How does a small protein grip a surface that is part oil and part charge? This site on a hemerythrin-like domain-containing protein from Rhodocyclales mixes hydrophobic helix faces with acidic and basic side chains and neighbouring loops. A binder has to cover the greasy patches while accommodating the polar groups between them.

Target sequence: MTAMQQAIAIIKDEHQSMGAVLKGLQAHVEAVREGRDKPDFPLFQAMFDYIETIPDRVHHPKEDEYLFRLLRLRSDEANVILDELEGQHDVCATLLSSVRKAMASYRETGELAGFERSLQAYATFLWEHMRKEEELVLPLAEKHLTGEDWEAIHAAFQANRSQAW

Starting design, a 69-residue helical minibinder: METKEKRQIRKEIKEFLKAYRYLAERKDDGPDTFLSPDLYDALVAAFDGALRFFRDNYPEEFEEVLKEQ

Backbone model:
């Protein structure tokens, strides 16, 4: 596989992990709403911990510092969508805080509908965000980025803190 | 004794270890009406990936948390 193919596969795999957590959240809320299960707040907490932490630590910095930055260097064609997506990276924590507040309100009052609506709005936001990356940004990156650019992106997405510190 | 960042990292590692273990316990409670086997497997993979990120990028903090377990 080329560095490009490997980098794209890792990006999509990270999106798939984030998507699985969203699907788990929504599936559990649906089961509660339909009376098939009781609310499992430790499970909700685990899934929120993932979404609040992993995108910002693992995924977004690599996109911003490598994929998006390099694409801006090679072409102006993506600048509007990149501005939008980078802005969304900056506000993800704030939007998710609102969903967590809606969950806390549900826990205190029993009013599930508000929590479900807030979660649905966030899920729509995050799915649309990831879809734009895969459907709009990646094709432009394939068109404009050099092989050396893709090697740097792949190294960043594959890298841990293996560099001597 | 340590930076605020190191304490936050260890807190997050503890949270993900707890979450990973809890997910295994949740499966053991019987038929899972909200999680298909594929979705459960994908969730486990997501949390395992989170733990591997911390082990690879914060190995000192990761080992410190494991010693406390």
């Amino acid at each position: 596989m080329t560095a490009m193919q490997q980098a794209i596969a890792i990006i999509k795999d990270e999106h798939q992990s984030m998507g699985a957590v969203l699907k788990g959240l929504q599936a559990h809320v649906e089961a509660v709403r339909e009376g098939r299960d009781k609310p499992d707040f430790p499970l909700f907490q685990a899934m929120f911990d993932y979404i609040e932490t992993i995108p910002d630590r693992v995924h977004h910095p690599k996109e911003d510092e490598y994929l998006f930055r390099l694409l801006r260097l090679r072409s102006d064609e993506a600048n509007v969508i990149l501005d939008e997506l980078e802005g969304q990276h900056d506000v993800c924590a704030t939007l998710l805080s609102s969903v967590r507040k809606a969950m806390a309100s549900y826990r205190e009052t029993g009013e599930l509908a508000g929590f479900e609506r807030s979660l649905q709005a966030y899920a729509t936001f995050l799915w649309e965000h990831m879809r734009k990356e895969e459907e709009l940004v990646l094709p432009l990156a394939e068109k404009h980025l050099t092989g050396e650019d893709w090697e740097a992106i792949h190294a960043a997405f594959q890298a841990n803190r293996s560099q001597a510190w | 004794m340590e930076t605020k960042e190191k304490r936050q990292i260890r807190k997050e590692i503890k949270e993900f270890l707890k979450a990973y273990r809890y997910l295994a316990e949740r499966k053991d409670d019987g038929p899972d009406t909200f999680l298909s086997p594929d979705l459960y497997d994908a969730l486990v993979a997501a949390f395992d990936g989170a733990l591997r990120f911390f082990r690879d990028n914060y190995p000192e903090e990761f080992e410190e948390v494991l010693k406390e377990q």

All structures and binding effects here are computed, and only experiments could confirm them. Each round mutates the baseline, the best binder so far.

Round 1: what happens with Phe16 to Tyr, Ala42 to Ile, Ala50 to Ile and Tyr58 to Trp? Binder Phe16, in helix 1, lies against target Asp49, Tyr50, Thr53 and Ile54. In helix 2, Ala50 meets target Tyr50 and Ile54, and Ala42 grazes target Ala20. Loop residue Tyr58 brushes target Arg57.

Prediction: The variant ties with the baseline in silico and is set aside. The pose shifts, Tyr16 hydrogen-bonds to target Thr53 and both isoleucines find contacts, but binder Arg26 loses its salt bridge to target Asp37. Gains and losses may cancel.

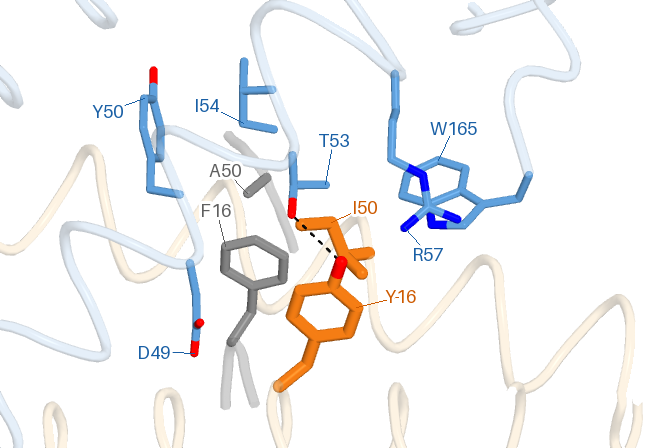
Phe16 to Tyr and Ala50 to Ile near target Tyr50, Thr53 and Ile54, with old side chains gray, new ones orange and target residues blue. The close-ups each come from a single predicted structure, whose polar contacts are dashed; a bond that most other predictions lack is treated as absent in the text.

Round 2: how about Arg26 to His, Ala46 to Lys, Phe54 to Tyr and Tyr58 to Arg? Binder Arg26 pairs with target Asp37 and Asp40, Ala46 sits against target Ser17 and Tyr50, and Phe54 and, faintly, Tyr58 touch target Arg57.

Prediction: This set underperforms badly in silico. The binder docks differently, with Lys46 reaching target His28 and Asp37. Losing Arg26's salt bridges and crowding a long, charged side chain into position 46 could both contribute.

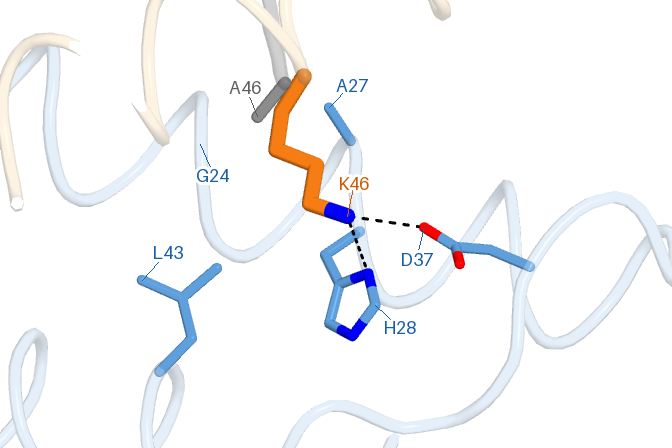
Ala46 to Lys near target His28 and Asp37, with the old binder laid onto the new pose.

Round 3: what follows from Phe16 to His, Thr33 to Gln, Phe47 to Val and Phe53 to Tyr? Besides Phe16's patch, this involves target Ala46 and Tyr50 under binder Phe47, and target Arg57 and Val58 under Phe53. Loop residue Thr33 skims target Arg36 and Asp37.

Prediction: The design underperforms by a wide margin in silico, with no reliable docking. Lost hydrophobic surface is a possible cause.

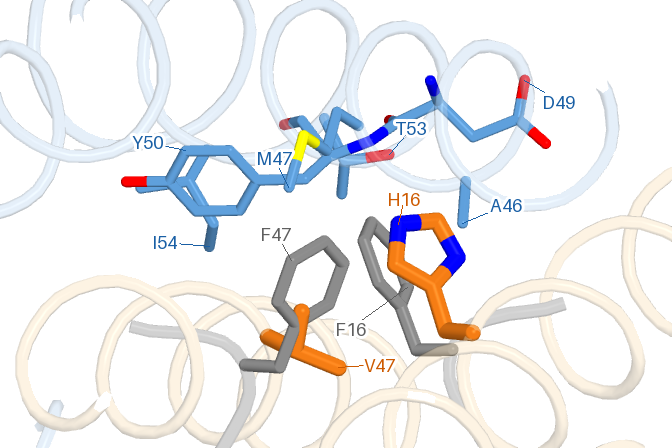
Phe16 to His and Phe47 to Val, with target Ala46, Tyr50 and Ile54.

Round 4: what does Phe53 to Tyr do alone? This helix 2 ring rests on target Arg57 and Val58.

Prediction: It matches the baseline in silico and is not kept. Tyrosine preserves those contacts and reaches target Asn160, which binder Asp56 lets go. There seems to be room for a hydroxyl.

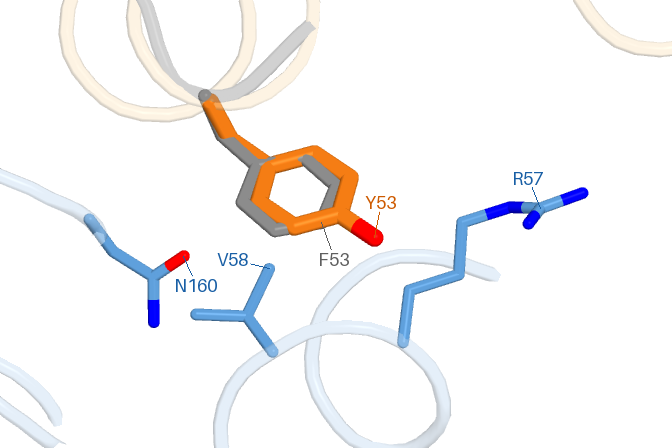
Phe53 to Tyr beside target Arg57, Val58 and Asn160.

Round 5: what about Glu15 to Leu, Arg26 to His, Ala50 to Gln and Phe53 to Ile? Binder Glu15 sits near the like-charged target Asp49, Arg26 holds its salt bridges, and Ala50 and Phe53 cover target Tyr50, Ile54, Arg57 and Val58.

Prediction: The combination underperforms severely in silico and yields no trustworthy pose. Any relief of repulsion is presumably outweighed by the lost charge pairing and altered packing.

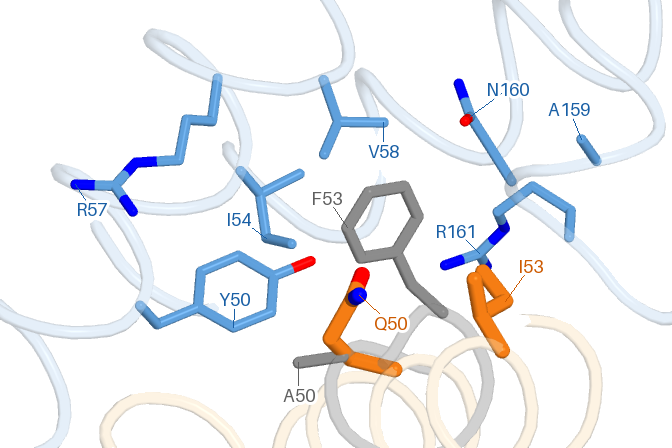
Phe53 to Ile and Ala50 to Gln, with target Tyr50, Ile54, Arg57 and Val58.

Round 6: how does Phe16 to Ser fare? The ring being replaced spans target Asp49, Tyr50, Thr53 and Ile54.

Prediction: Performance is about level in silico, so the baseline stays. Serine only grazes target Ile54, but binder Phe54 now reaches that residue and Phe47 meets target Met47. These neighbours may compensate.

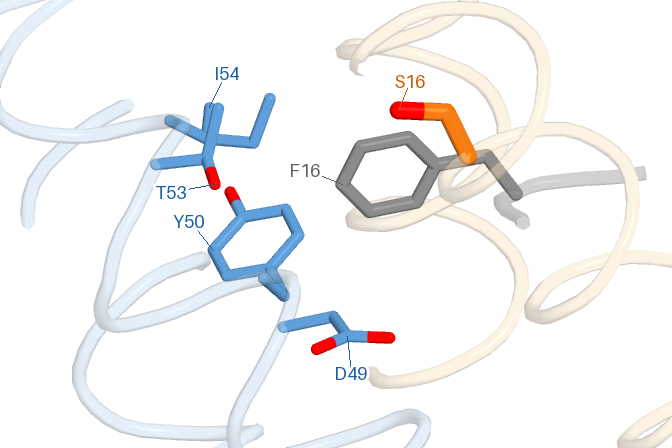
Phe16 to Ser beside target Asp49, Tyr50, Thr53 and Ile54.

Round 7: and Phe16 to Tyr by itself? This adds a hydroxyl to the ring over the same target patch.

Prediction: It underperforms heavily in silico, despite hydrogen bonds to target Thr53 and the backbone of Asp49 and Tyr50. The contacts don't explain this. Round 1 tolerated the same tyrosine, perhaps because its pose shifted.

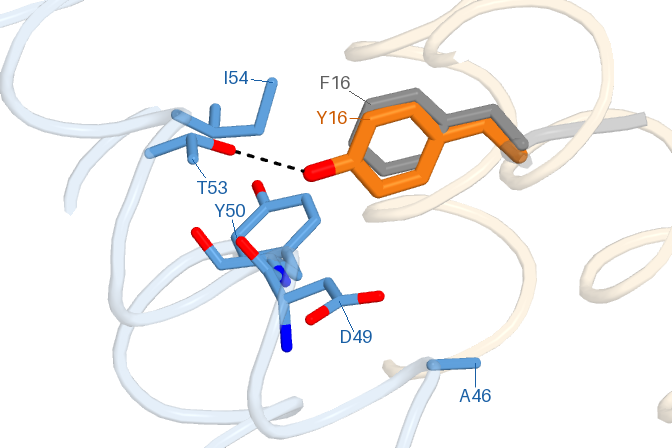
Phe16 to Tyr beside target Asp49, Tyr50 and Thr53.

Round 8: what comes of Phe16 to Leu, Ala50 to Leu, Phe53 to Leu and Asp56 to Glu? The first three line the target helix from Asp49 to Val58, while binder Asp56 touches target Asn160.

Prediction: In silico the variant underperforms sharply, and its placement is uncertain. The leucines keep the surface greasy, so shape may be the trouble, though no mutation is isolated.

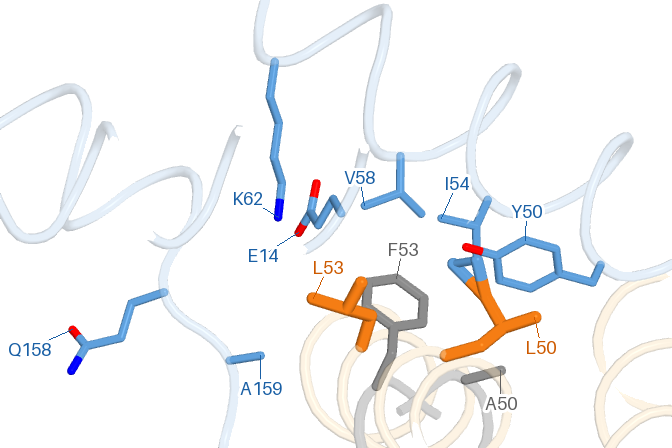
Phe53 to Leu and Ala50 to Leu, with target Tyr50, Ile54 and Val58.

Round 9: what about Phe16 to Gln, Tyr22 to Leu, Phe53 to Tyr and Leu66 to Tyr? Binder Phe16 and Phe53 hold the patches just described. Tyr22 hydrogen-bonds to target Asp40 and touches Pro42 and Leu43, while Leu66, in helix 3, has no lasting target contact.

Prediction: This design outperforms the baseline in silico, and all four mutations carry forward. Gln16 touches target Ile54, Leu22 keeps Pro42, Tyr53 hydrogen-bonds to the Arg57 backbone, and Tyr66 stays clear. As in round 6, binder Phe47 and Phe54 gain target Met47 and Ile54, so removing the ring at 16 may let helix 2 settle. No mutation can claim the credit alone.

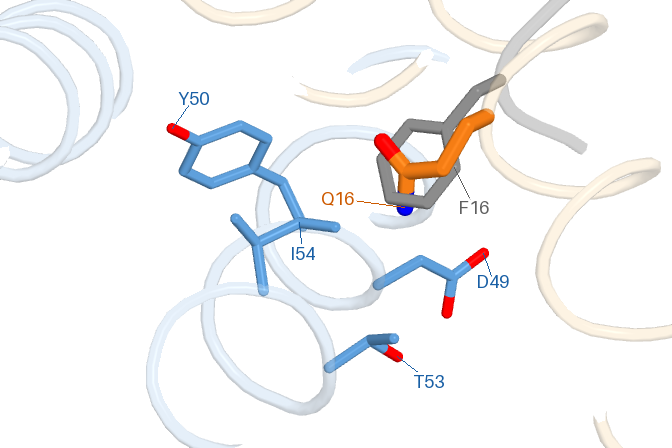
Phe16 to Gln beside target Tyr50, Thr53 and Ile54.

Round 10: what happens with Phe34 to Tyr, Leu43 to Phe, Tyr53 to Ser and Arg55 to Ser? Binder loop residue Phe34 nestles against target Ala27, His28 and Leu43. Binder Leu43 covers target Ala20, Val21 and Met47, Tyr53 holds target Arg57 and Val58, and Arg55 brushes target Gln163 and Trp165.

Prediction: The set underperforms markedly in silico. Phe43 adds target Gly24, but Tyr34 loses Ala27 and Ser53 loses Arg57. Those weakened footholds are plausible causes.

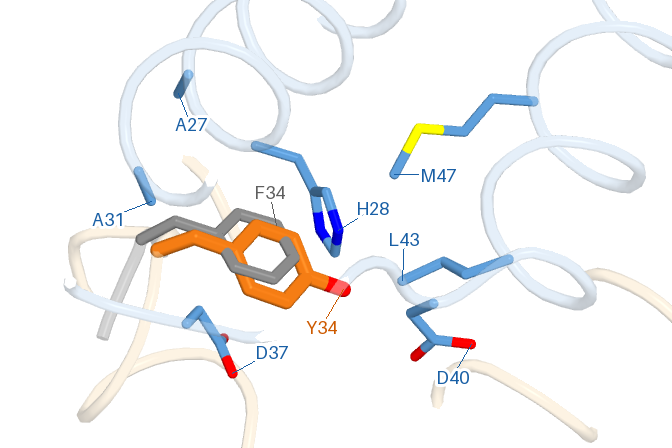
Phe34 to Tyr near target Ala27, His28 and Leu43.

Round 11: how about Gln16 to Lys, Leu22 to Phe, Phe34 to Tyr and Tyr58 to Glu? Binder Gln16 touches target Ile54, Leu22 meets Pro42, Phe34 occupies its patch by His28, and Tyr58 skims Arg57.

Prediction: It underperforms drastically in silico, without a dependable pose. Tyr34 again comes with a loss, but the new charges could equally be responsible.

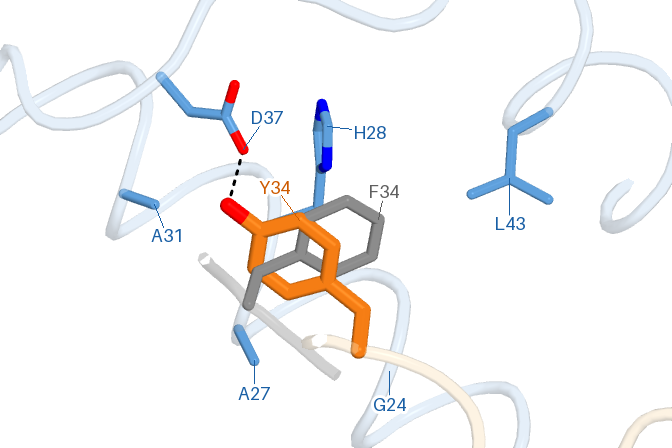
Phe34 to Tyr, with target Gly24, Ala27, His28 and Leu43.

Round 12: what follows from Glu2 to Thr, Phe34 to Gly, Leu39 to Ile and Leu51 to Ile? Binder Phe34 covers target Ala27, His28 and Leu43, and Leu39 lies along target Lys23 and Gly24. Neither Glu2 nor Leu51 touches the target consistently.

Prediction: This variant underperforms in silico. Gly34 trades ring packing for a backbone hydrogen bond to target Asp37, and Ile39 makes only glancing contact. The pose shifts and binder Glu12 loses its salt bridge to target Arg57, which may add to the cost.

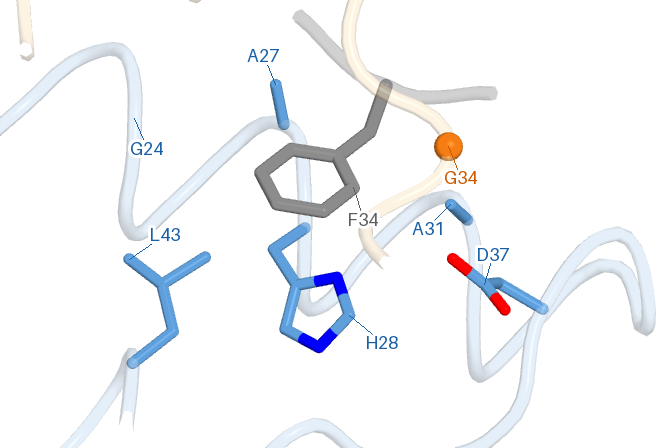
Phe34 to Gly near target Ala27, His28, Asp37 and Leu43.

Round 13: what about Ile9 to Leu, Ala19 to Val, Asp56 to Phe and Tyr66 to Val? Binder Ile9 grazes target Arg57, Ala19 meets target Ala46, Asp56 skims target Asn160 and Ser162, and Tyr66 has no stable partner.

Prediction: The design underperforms substantially in silico. Phe56 reaches target Ala159 and Ser162, Val19 keeps its contact, and Leu9 drifts free. These modest changes don't account for the drop.

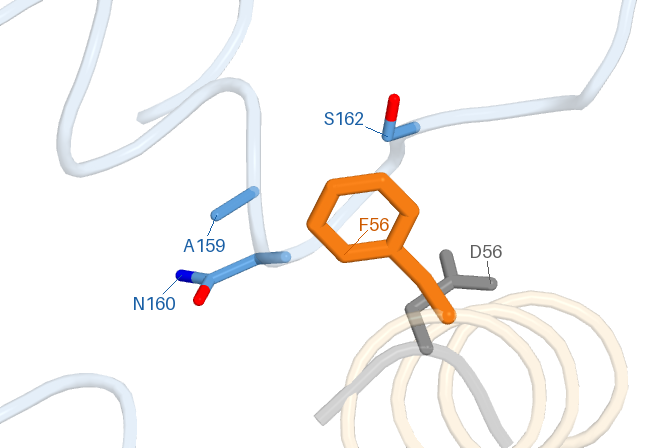
Asp56 to Phe beside target Ala159, Asn160 and Ser162.

Round 14: what does Leu51 to Ile do alone? This helix 2 leucine makes no persistent target contact.

Prediction: It underperforms steeply in silico, more so than the round 12 set. Isoleucine makes no lasting contact either, yet the same kind of shift appears: binder Ile9 and Ile13 meet target Trp165, while Glu12 leaves target Thr53 and Arg57. Branching next to the backbone may disturb the binder's own helix packing.

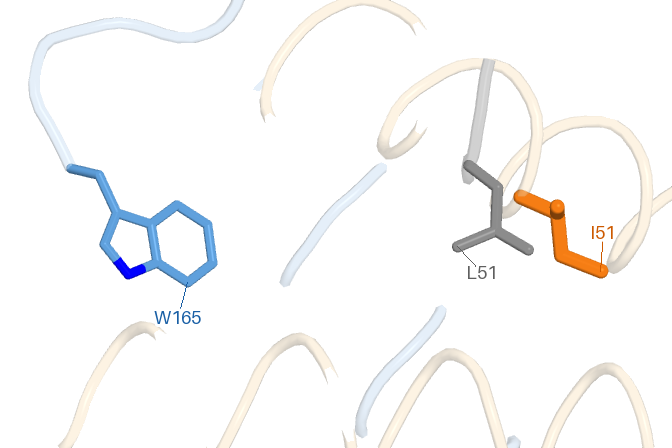
Leu51 to Ile, with target Trp165.

Round 15: how does Asp56 to Ala fare? The aspartate, late in helix 2, lightly touches target Asn160 and Ser162.

Prediction: Alanine outperforms the baseline in silico and is kept. It rests against target Ser162, binder Arg52 gains a backbone hydrogen bond to that serine, and Leu17 and Ile9 engage target Trp165 and Arg57, respectively. A small, uncharged, helix-friendly residue probably lets the target's tail approach.

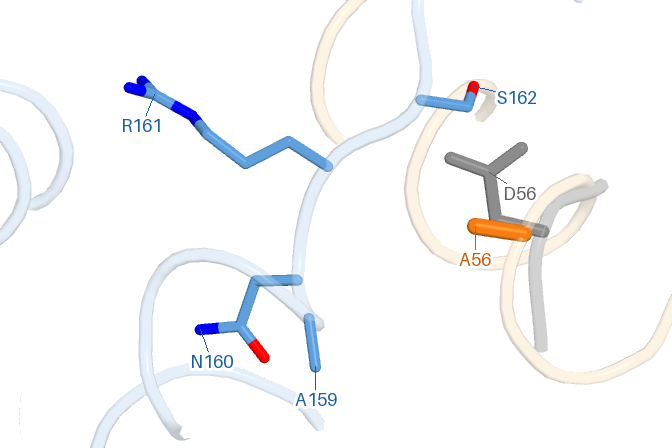
Asp56 to Ala beside target Asn160 and Ser162.

Round 16: what about Ala46 to Ile? This binder methyl group sits between target Ser17 and Tyr50.

Prediction: Isoleucine underperforms strongly in silico. It adds target Val21, but binder Ile9, Tyr20 and Leu39 lose target Arg57, Trp165 and Lys23, respectively. The bulk may wedge the surfaces apart, which would also fit lysine in round 2.

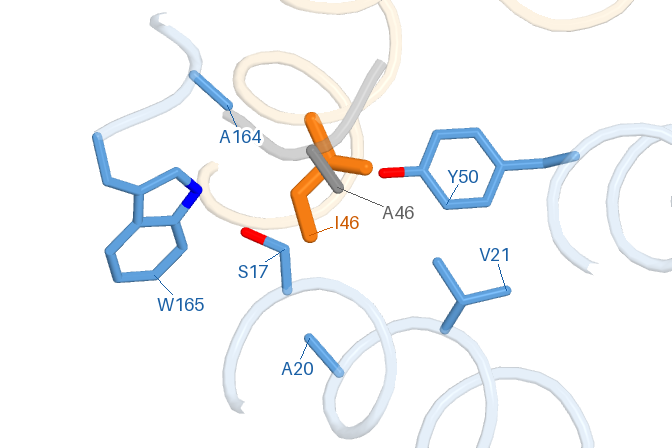
Ala46 to Ile near target Ser17, Val21 and Tyr50.

Round 17: what happens with Ile9 to Tyr? This helix 1 isoleucine now leans on target Arg57.

Prediction: In silico, tyrosine underperforms by a long way. It only brushes that arginine, and binder Gln16, Tyr20 and Arg26 lose contact with target Ile54, Trp165 and Leu43, respectively. The ring seems to unsettle helix 1.

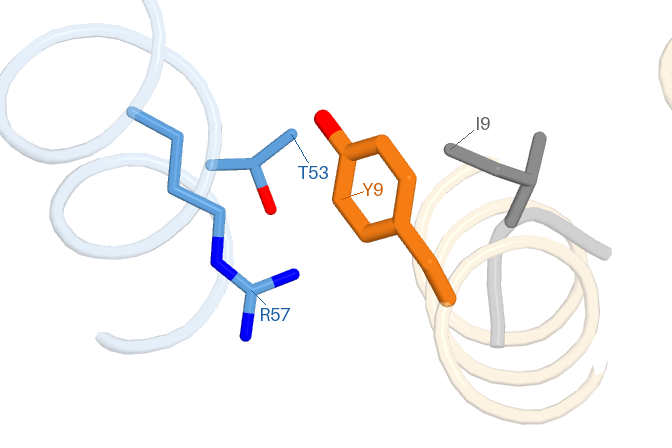
Ile9 to Tyr near target Thr53 and Arg57, with the old binder laid onto the new pose.

The best design comes from round 15 and carries Phe16 to Gln, Tyr22 to Leu, Phe53 to Tyr, Asp56 to Ala and Leu66 to Tyr. It outperforms the start in silico, with a confidently predicted interface.

Final sequence: METKEKRQIRKEIKEQLKAYRLLAERKDDGPDTFLSPDLYDALVAAFDGALRYFRANYPEEFEEVYKEQ

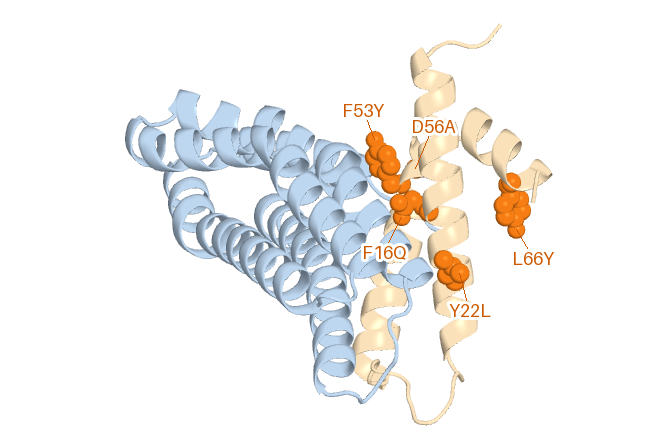
The whole final complex, with the target pale blue, the binder pale orange and side chains that differ from the start as orange spheres.

So what does this target want? The predictions favor a hydrophobic helix 2 face, with binder Leu39 and Leu43 along target Ala20 to Gly24, and Phe47, Ala50 and Phe54 over target Met47, Tyr50 and Ile54. They favor alanine at binder position 46, leucine at 51, isoleucine at 9 and, on less direct evidence, phenylalanine at 34 and an aromatic ring at 53. Position 16 can be polar and needs no ring.

Around this core, the favored design has salt bridges from binder Glu12 to target Arg57 and from binder Arg26 to target Asp40. Binder Ala56 meets the target's tail, whose Trp165 is surrounded by binder residues including Leu17, Tyr20, Leu51 and Tyr66. The predictions argue against bulk at binder position 46, isoleucine at 51, and tyrosine at 9 or, on its own, at 16. An added contact is no guarantee of better predicted binding, especially when the rest of the binder has to move to make room.